Side-chain swaps in a minibinder against UPF0102 protein A2Z18_04370

The target was the bacterial UPF0102 protein A2Z18_04370.

Target sequence: MAAASELGKRGYRIIGSNYRCRSGEIDLIARDGDTLVFVEVRCKRTADYGTPAESITQAKQQKLAATAQHYLIEHGLEDVDCRFDVAEVSPANGGLAVHVIRDAFSV

Starting binder sequence: MSELYERAREIVERVYGGPIDEDLEEIMEDNLEAIVKKARERGESSEADKDRMVRFAARIALKLIAVASGDPELGKELLRRLRR

Modelled complex:
């Protein structure tokens, strides 16, 4: 919810959420201009200062890429520009903070 | 396991030269199933259509092998080999 709102403020147009296939799940799917963006939403607790590399292993990246490919096939979207972003949601004084990492890994 | 899957697997094994693990097999099956379903909706069933489906599935698998390796140059090389 907070991630979708923050992405909207940044000009993303959310077109799907919680897309699932046997290969995995994608939290948010959006358009950023003509680019199709697959977004992984992560929640950080104040005590959780793990690195992004721990959260996005090559194995996880493979599952995300496979799931994104399944989405493209199902929607007949060939040769579209695609990107993977991460939205980190964390507690902050007065609510939630969202940090968006554009192009978090390459496929 | 279908004939088209076996053809795609053969291409991937030839181009990559390494083993296809269980996770990649499952992904290849899922993606090929979606490719075939989409083709069926379009009435595509010729041998040329099947070859395109097989090569598309193989292309996806090779990209995913590269993602798992963490080496983007591997992906470029594998796709180059496939296109030849």
């Amino acid at each position: 919810m907070a991630a979708a709102s923050e992405l909207g403020k940044r000009g993303y147009r959310i077109i799907g959420s919680n897309y699932r296939c046997r290969s995995g799940e994608i939290d948010l799917i959006a358009r950023d201009g003509d680019t199709l963006v697959f977004v992984e939403v992560r929640c950080k607790r104040t005590a959780d200062y793990g690195t992004p590399a721990e959260s996005i292993t090559q194995a996880k990246q493979q599952k995300l890429a496979a799931t994104a490919q399944h989405y493209l096939i199902e929607h007949g979207l060939e040769d579209v520009d695609c990107r993977f972003d991460v939205a980190e949601v964390s507690p902050a004084n007065g609510g939630l903070a969202v940090h968006v990492i554009r192009d978090a890994f390459s496929v | 396991m279908s004939e088209l899957y076996e053809r795609a697997r053969e291409i991937v094994e030839r181009v990559y030269g390494g083993p296809i693990d269980e996770d990649l097999e499952e992904i290849m099956e899922d993606n090929l199933e979606a490719i075939v379903k989409k083709a069926r909706e379009r009435g595509e069933s010729s041998e040329a259509d099947k070859d395109r489906m097989v090569r598309f599935a193989a292309r996806i698998a090779l990209k995913l092998i590269a993602v798992a390796s963490g080496d983007p140059e591997l992906g470029k090389e594998l796709l180059r080999r496939l296109r030849r």

All structures and binding effects here were computed rather than measured, and they may be mistaken.

Mutant 1. A34V in the binder, compared with the starting design, produced far looser predicted binding. A34, on the binder's second helix, had rested against the target's H70 and I73. With valine there, the complex could not be modelled with confidence, leaving no new contacts to inspect. This particular binder may have had trouble accommodating a branched side chain, but the contacts did not establish a cause. The starting design remained the running best.

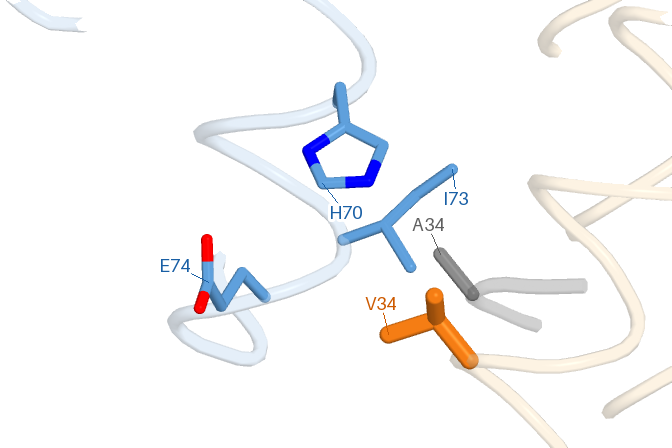
A34V beside the target's H70, I73 and E74, with the old side chain gray, the new one orange and target residues blue. Here and below, any dashes link polar atoms that lie close in one sampled model; some don't hold up in repeat predictions, and the text doesn't count them.

Mutant 2. R42Y was a large downgrade to predicted binding. R42, further along the second helix, had formed a salt bridge with E78 in a target loop, and the tyrosine mutant had no reliable placement on the target. Tyrosine carries no positive charge, so the swap may have removed an important partner for E78, although the bulky ring could also have been responsible. R42 was retained.

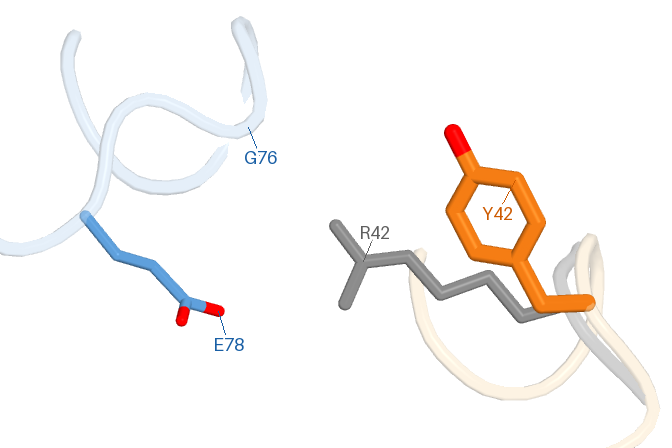
R42Y laid onto the earlier design's pose, with the target's G76 and E78.

Mutant 3. With I65P swapped in, the design ended up a weaker binder in the prediction. I65, on the third helix, had only grazed the target's Q62, and proline just brushed the target's A65 and S106. The whole binder shifted, however. Its N31 and L64 gained contacts with the target's Q69, but its D30 left R22, its A34 left H70, and its K38 lost a hydrogen bond to the E74 backbone. Proline lacks the amide hydrogen that a helix needs, so a distorted helix plausibly displaced the interface. The swap was dropped.

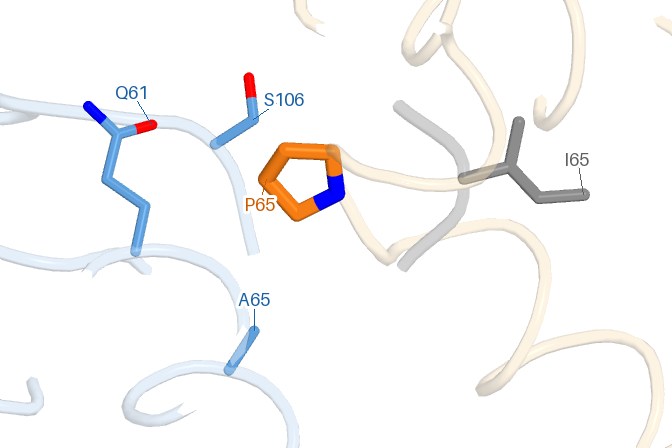
I65P with the old binder laid onto the new pose, near the target's Q61, A65 and S106.

Mutant 4. When F56I was introduced, the modelled complex was weaker. The F56 ring on the third helix had packed against the target's I73, whereas isoleucine made only marginal contact with E78. The salt bridge from the binder's R42 to E78 also disappeared, as did the packing of its L64 against Q62. The shorter, branched side chain apparently could not reach I73 and offered nothing in exchange. The running best was unchanged.

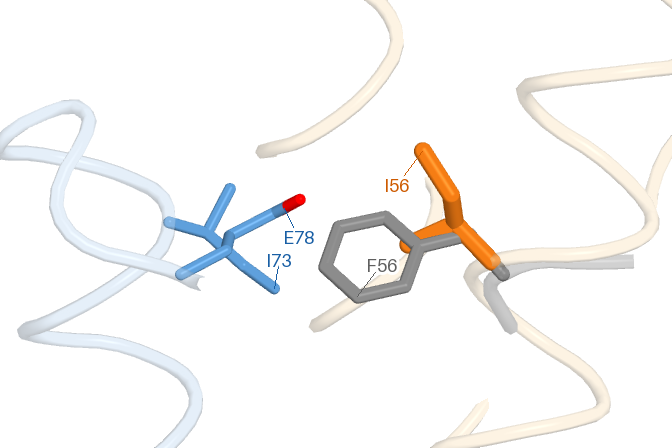
F56I with the target's I73 and E78.

Mutant 5. F56R was expected to strengthen the complex with the target. Arginine preserved the ring's contact with the target's I73, added packing against E78, and hydrogen-bonded to the backbone of L77. The salt bridge to E78 passed from the binder's R42 to its R59. Arginine probably suited this spot because its long carbon stem could lie against I73 while its polar tip reached the adjoining loop, a reach that isoleucine had lacked. This mutant became the running best.

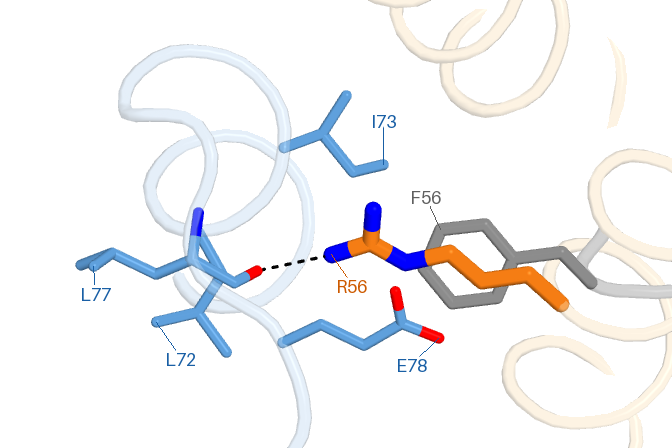
F56R with the target's L72, I73, L77 and E78.

Mutant 6. Compared with the running best, K38H produced looser predicted binding. K38, on the second helix, had lain against the target's E74 and donated a hydrogen bond to its backbone. Histidine made only glancing contact with I73 and E74, and new packing between the binder's I60 and I73 did not make up for it. The short, stiff ring seemed unable to bring a donor to the backbone near the end of the target helix. K38 stayed.

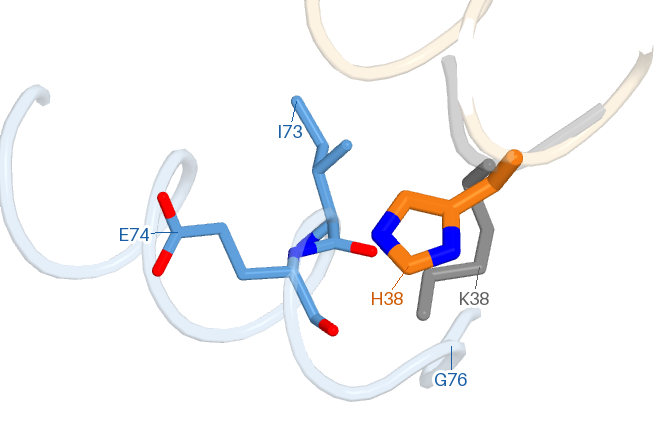
K38H with the target's I73, E74 and G76.

Mutant 7. I35A amounted to a large downgrade in computed binding. I35, on the second helix, was among several binder residues gathered around the target's I73. No trustworthy arrangement of the complex emerged with alanine. Cutting the side chain to a methyl group presumably left a gap beside I73, and may also have loosened the binder's own core. The swap was discarded.

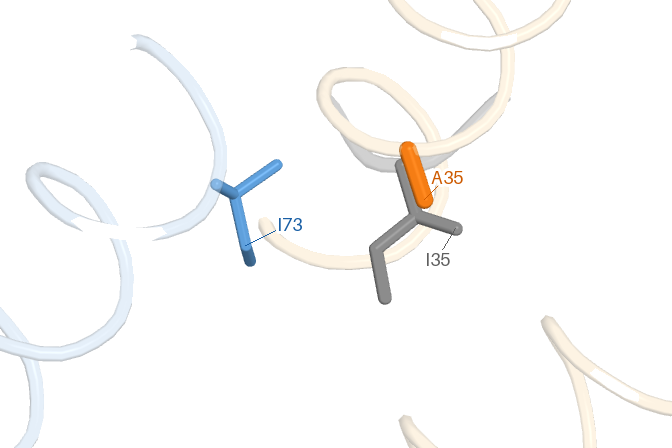
I35A laid onto the earlier design's pose, with the target's I73.

Mutant 8. Swapping in N31L gave a binder that was predicted to be stronger. N31, a turn before I35, had packed only against the target's I73, while leucine covered Q69, H70 and I73. Elsewhere, the binder's I27 gained packing against Q62 and its V67 lost contact with V107. Leucine likely fitted this stretch of target helix better because it buried nonpolar surface without the cost of stripping water from an amide. N31L joined F56R in the running best.

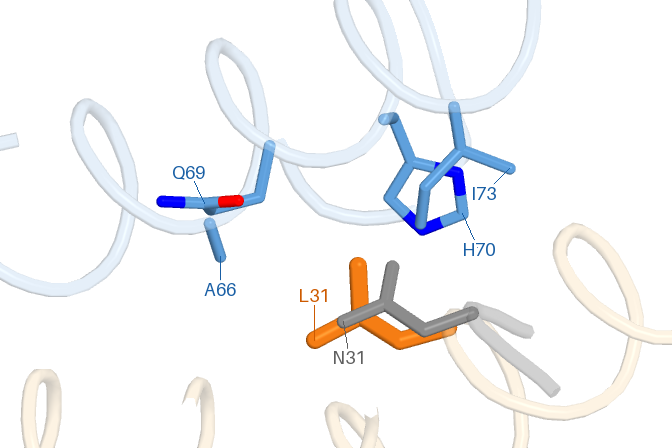
N31L with the target's A66, Q69, H70 and I73.

Mutant 9. When E33D was introduced, the predicted complex was essentially no different. E33, on the second helix, had only skimmed the target's R22, and the shorter aspartate had no lasting contact with the target. The charge was conserved, and so faint a contact had probably contributed little. The running best kept E33.

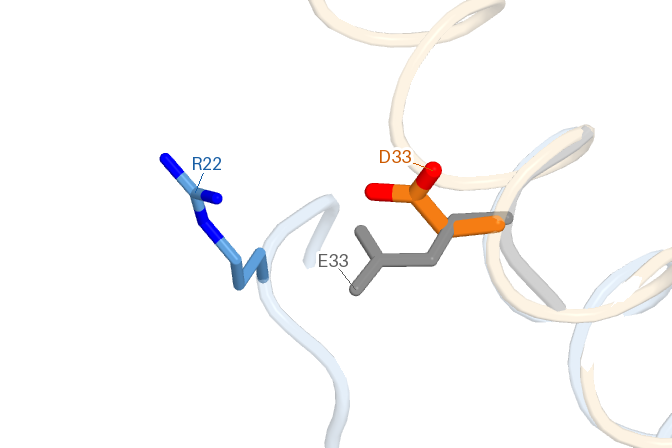
E33D with the target's R22.

Mutant 10. V36L was expected to leave the complex about unchanged. Neither valine nor leucine at this second-helix position made steady contact with the target. An extra carbon away from the interface apparently had little bearing on binding, and the swap was not carried forward.

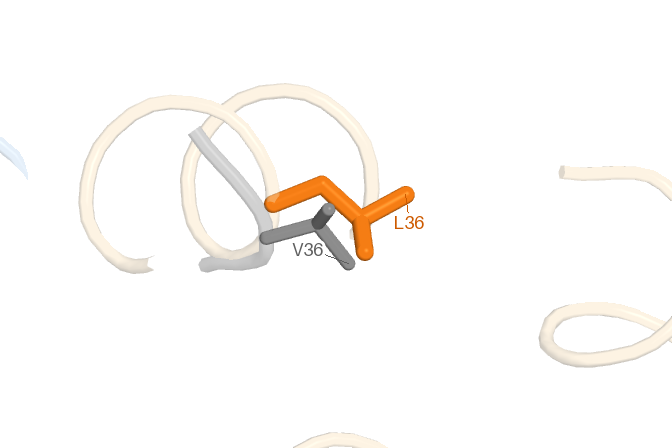
V36L, with no target residue close enough to be drawn.

Mutant 11. I60A produced looser modelled binding than the running best. Both isoleucine and alanine at this third-helix position packed against the target's Q69. The binder's A34 lost its contact with I73, while its R56 gained a salt bridge with E78 and its K63 and V67 gained packing against the target's V107. These changes did not readily explain the decline, though the bulk of isoleucine may have supported the packing around I73. I60 was kept.

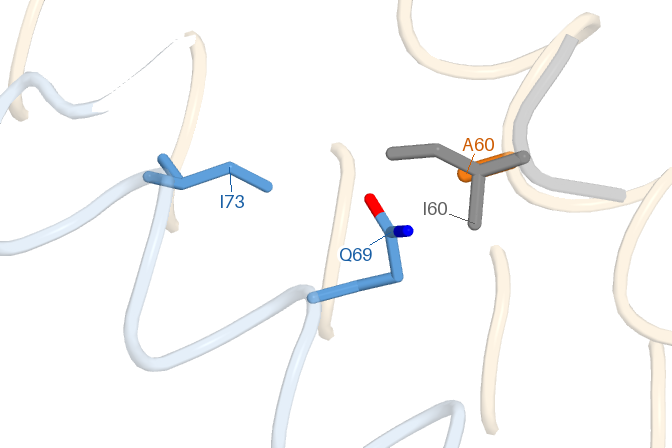
I60A with the target's Q69 and I73.

Mutant 12. I27M was a roughly neutral swap for predicted binding. I27, on the second helix, had packed against the target's Q62 and A66. Methionine held both contacts and also reached the target's K63. Either hydrophobic side chain seemed adequate, and the added reach brought no clear benefit. The running best stood.

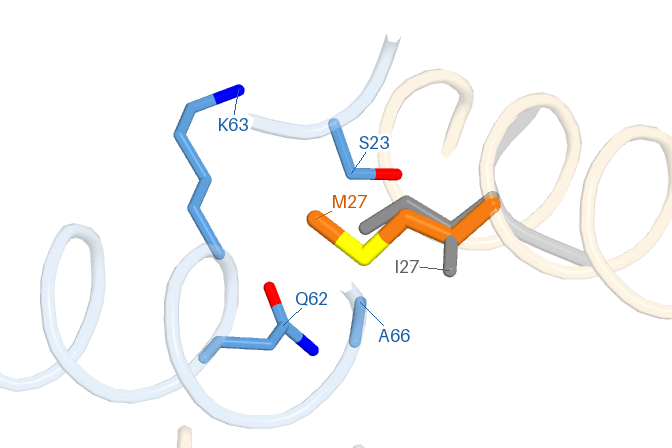
I27M with the target's S23, Q62, K63 and A66.

Mutant 13. With R42E swapped in, the design was predicted to bind much like the running best. By this stage the binder's R42 merely grazed the target's G76, and glutamate made no persistent contact. The contrast with R42Y suggested that the position's role had changed: R42 had given up its salt bridge when F56R came in, so even a charge reversal now cost little. Tyrosine was not retested in this background. The swap was not adopted.

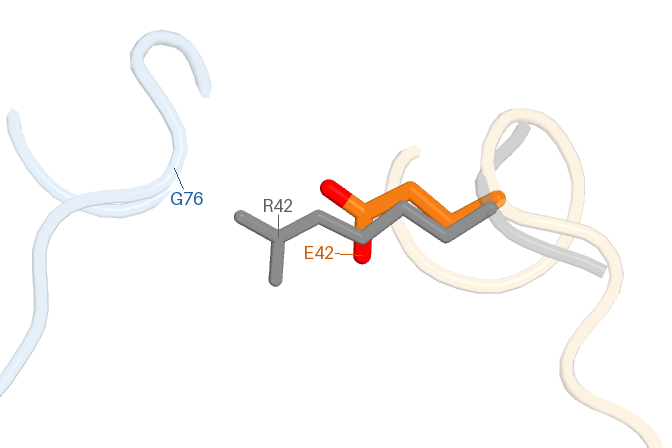
R42E with the target's G76.

Mutant 14. When A34M was introduced, the computed complex was about as tight as before. Methionine packed against the target's H70 and I73 just as alanine had, while the binder's I27 lost its packing against Q62. The position evidently had room for a longer, flexible side chain, but the extra length found no new partner. A34 remained.

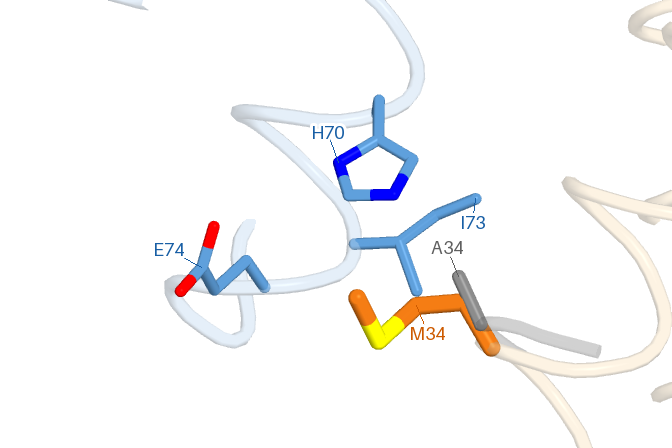
A34M with the target's H70, I73 and E74.

Mutant 15. K38Q was expected to leave the strength of the complex roughly unchanged. Lysine had packed against the target's I73 and E74 and hydrogen-bonded to the E74 backbone. Glutamine gave up those contacts but formed a hydrogen bond to the I73 backbone. Taken with K38H, this suggested that a flexible donor able to reach the target backbone mattered more than a positive charge. The running best retained lysine.

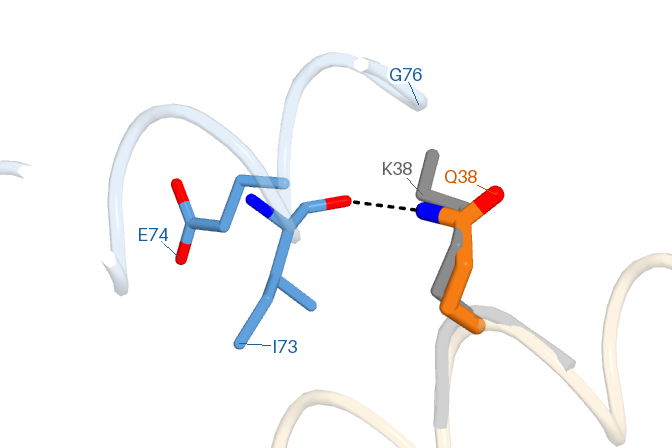
K38Q with the target's I73, E74 and G76.

Mutant 16. A34V, made this time in the running best carrying N31L and F56R, produced about equivalent predicted binding. Valine kept alanine's contacts with the target's H70 and I73 and added one with E74. The same swap had been very damaging in the starting design, so valine was not inherently too large for the site. The improved interface may have been more forgiving, although the effects of the two retained swaps on this tolerance were not separated. A34V was not kept.

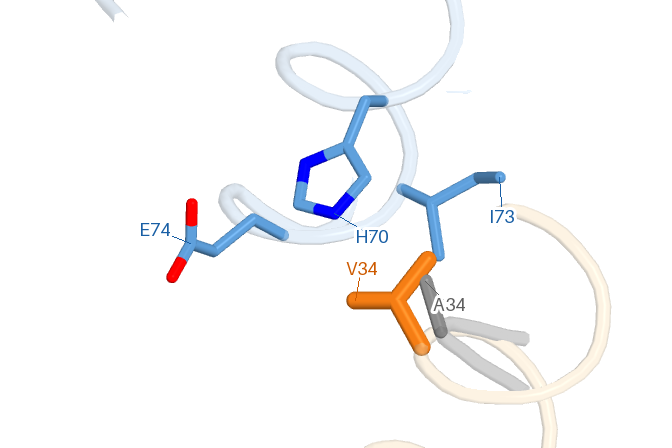
A34V with the target's H70, I73 and E74.

The best design overall was mutant 8, carrying N31L and F56R. It was predicted to bind far better than the starting design, and its interface was modelled with confidence.

Final binder sequence: MSELYERAREIVERVYGGPIDEDLEEIMEDLLEAIVKKARERGESSEADKDRMVRRAARIALKLIAVASGDPELGKELLRRLRR

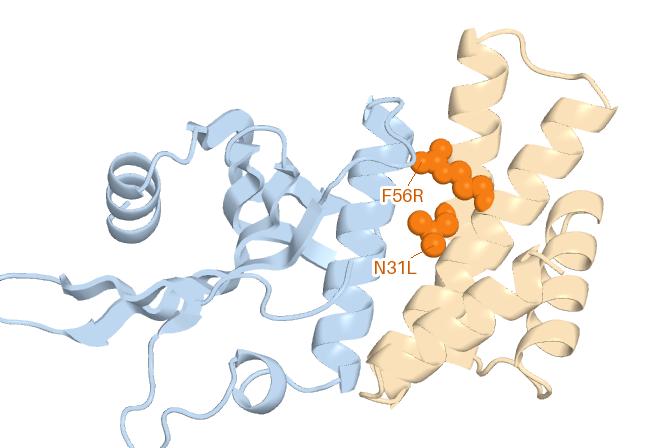
The whole final complex, with the target pale blue, the binder pale orange and the side chains that differ from the start as orange spheres.

The predictions favored a binder that enclosed the target's I73 and covered the helix around it. Binder positions 31, 34, 35, 38 and 56 all met I73. The preferred side chains were leucine at 31, spanning the target's Q69, H70 and I73, and isoleucine rather than alanine at both 35 and 60. Alanine sufficed at 34, where larger residues were tolerated in the improved design without gain. At the target's other end of this helix face, the binder's I27, L64 and V67 gathered around Q62, and its D30 formed a salt bridge with the target's loop residue R22. Of these four, only position 27 was varied, and it accepted methionine.

Where the target helix gave way to a loop, the predictions favored long, flexible hydrogen-bond donors: arginine at binder position 56 for the L77 backbone, and lysine or glutamine at 38 for the E74 or I73 backbone. They disfavored proline within the third helix, shorter side chains that lost their reach at 38 or 56, and tyrosine at 42 while that position supplied the salt bridge to the target's E78.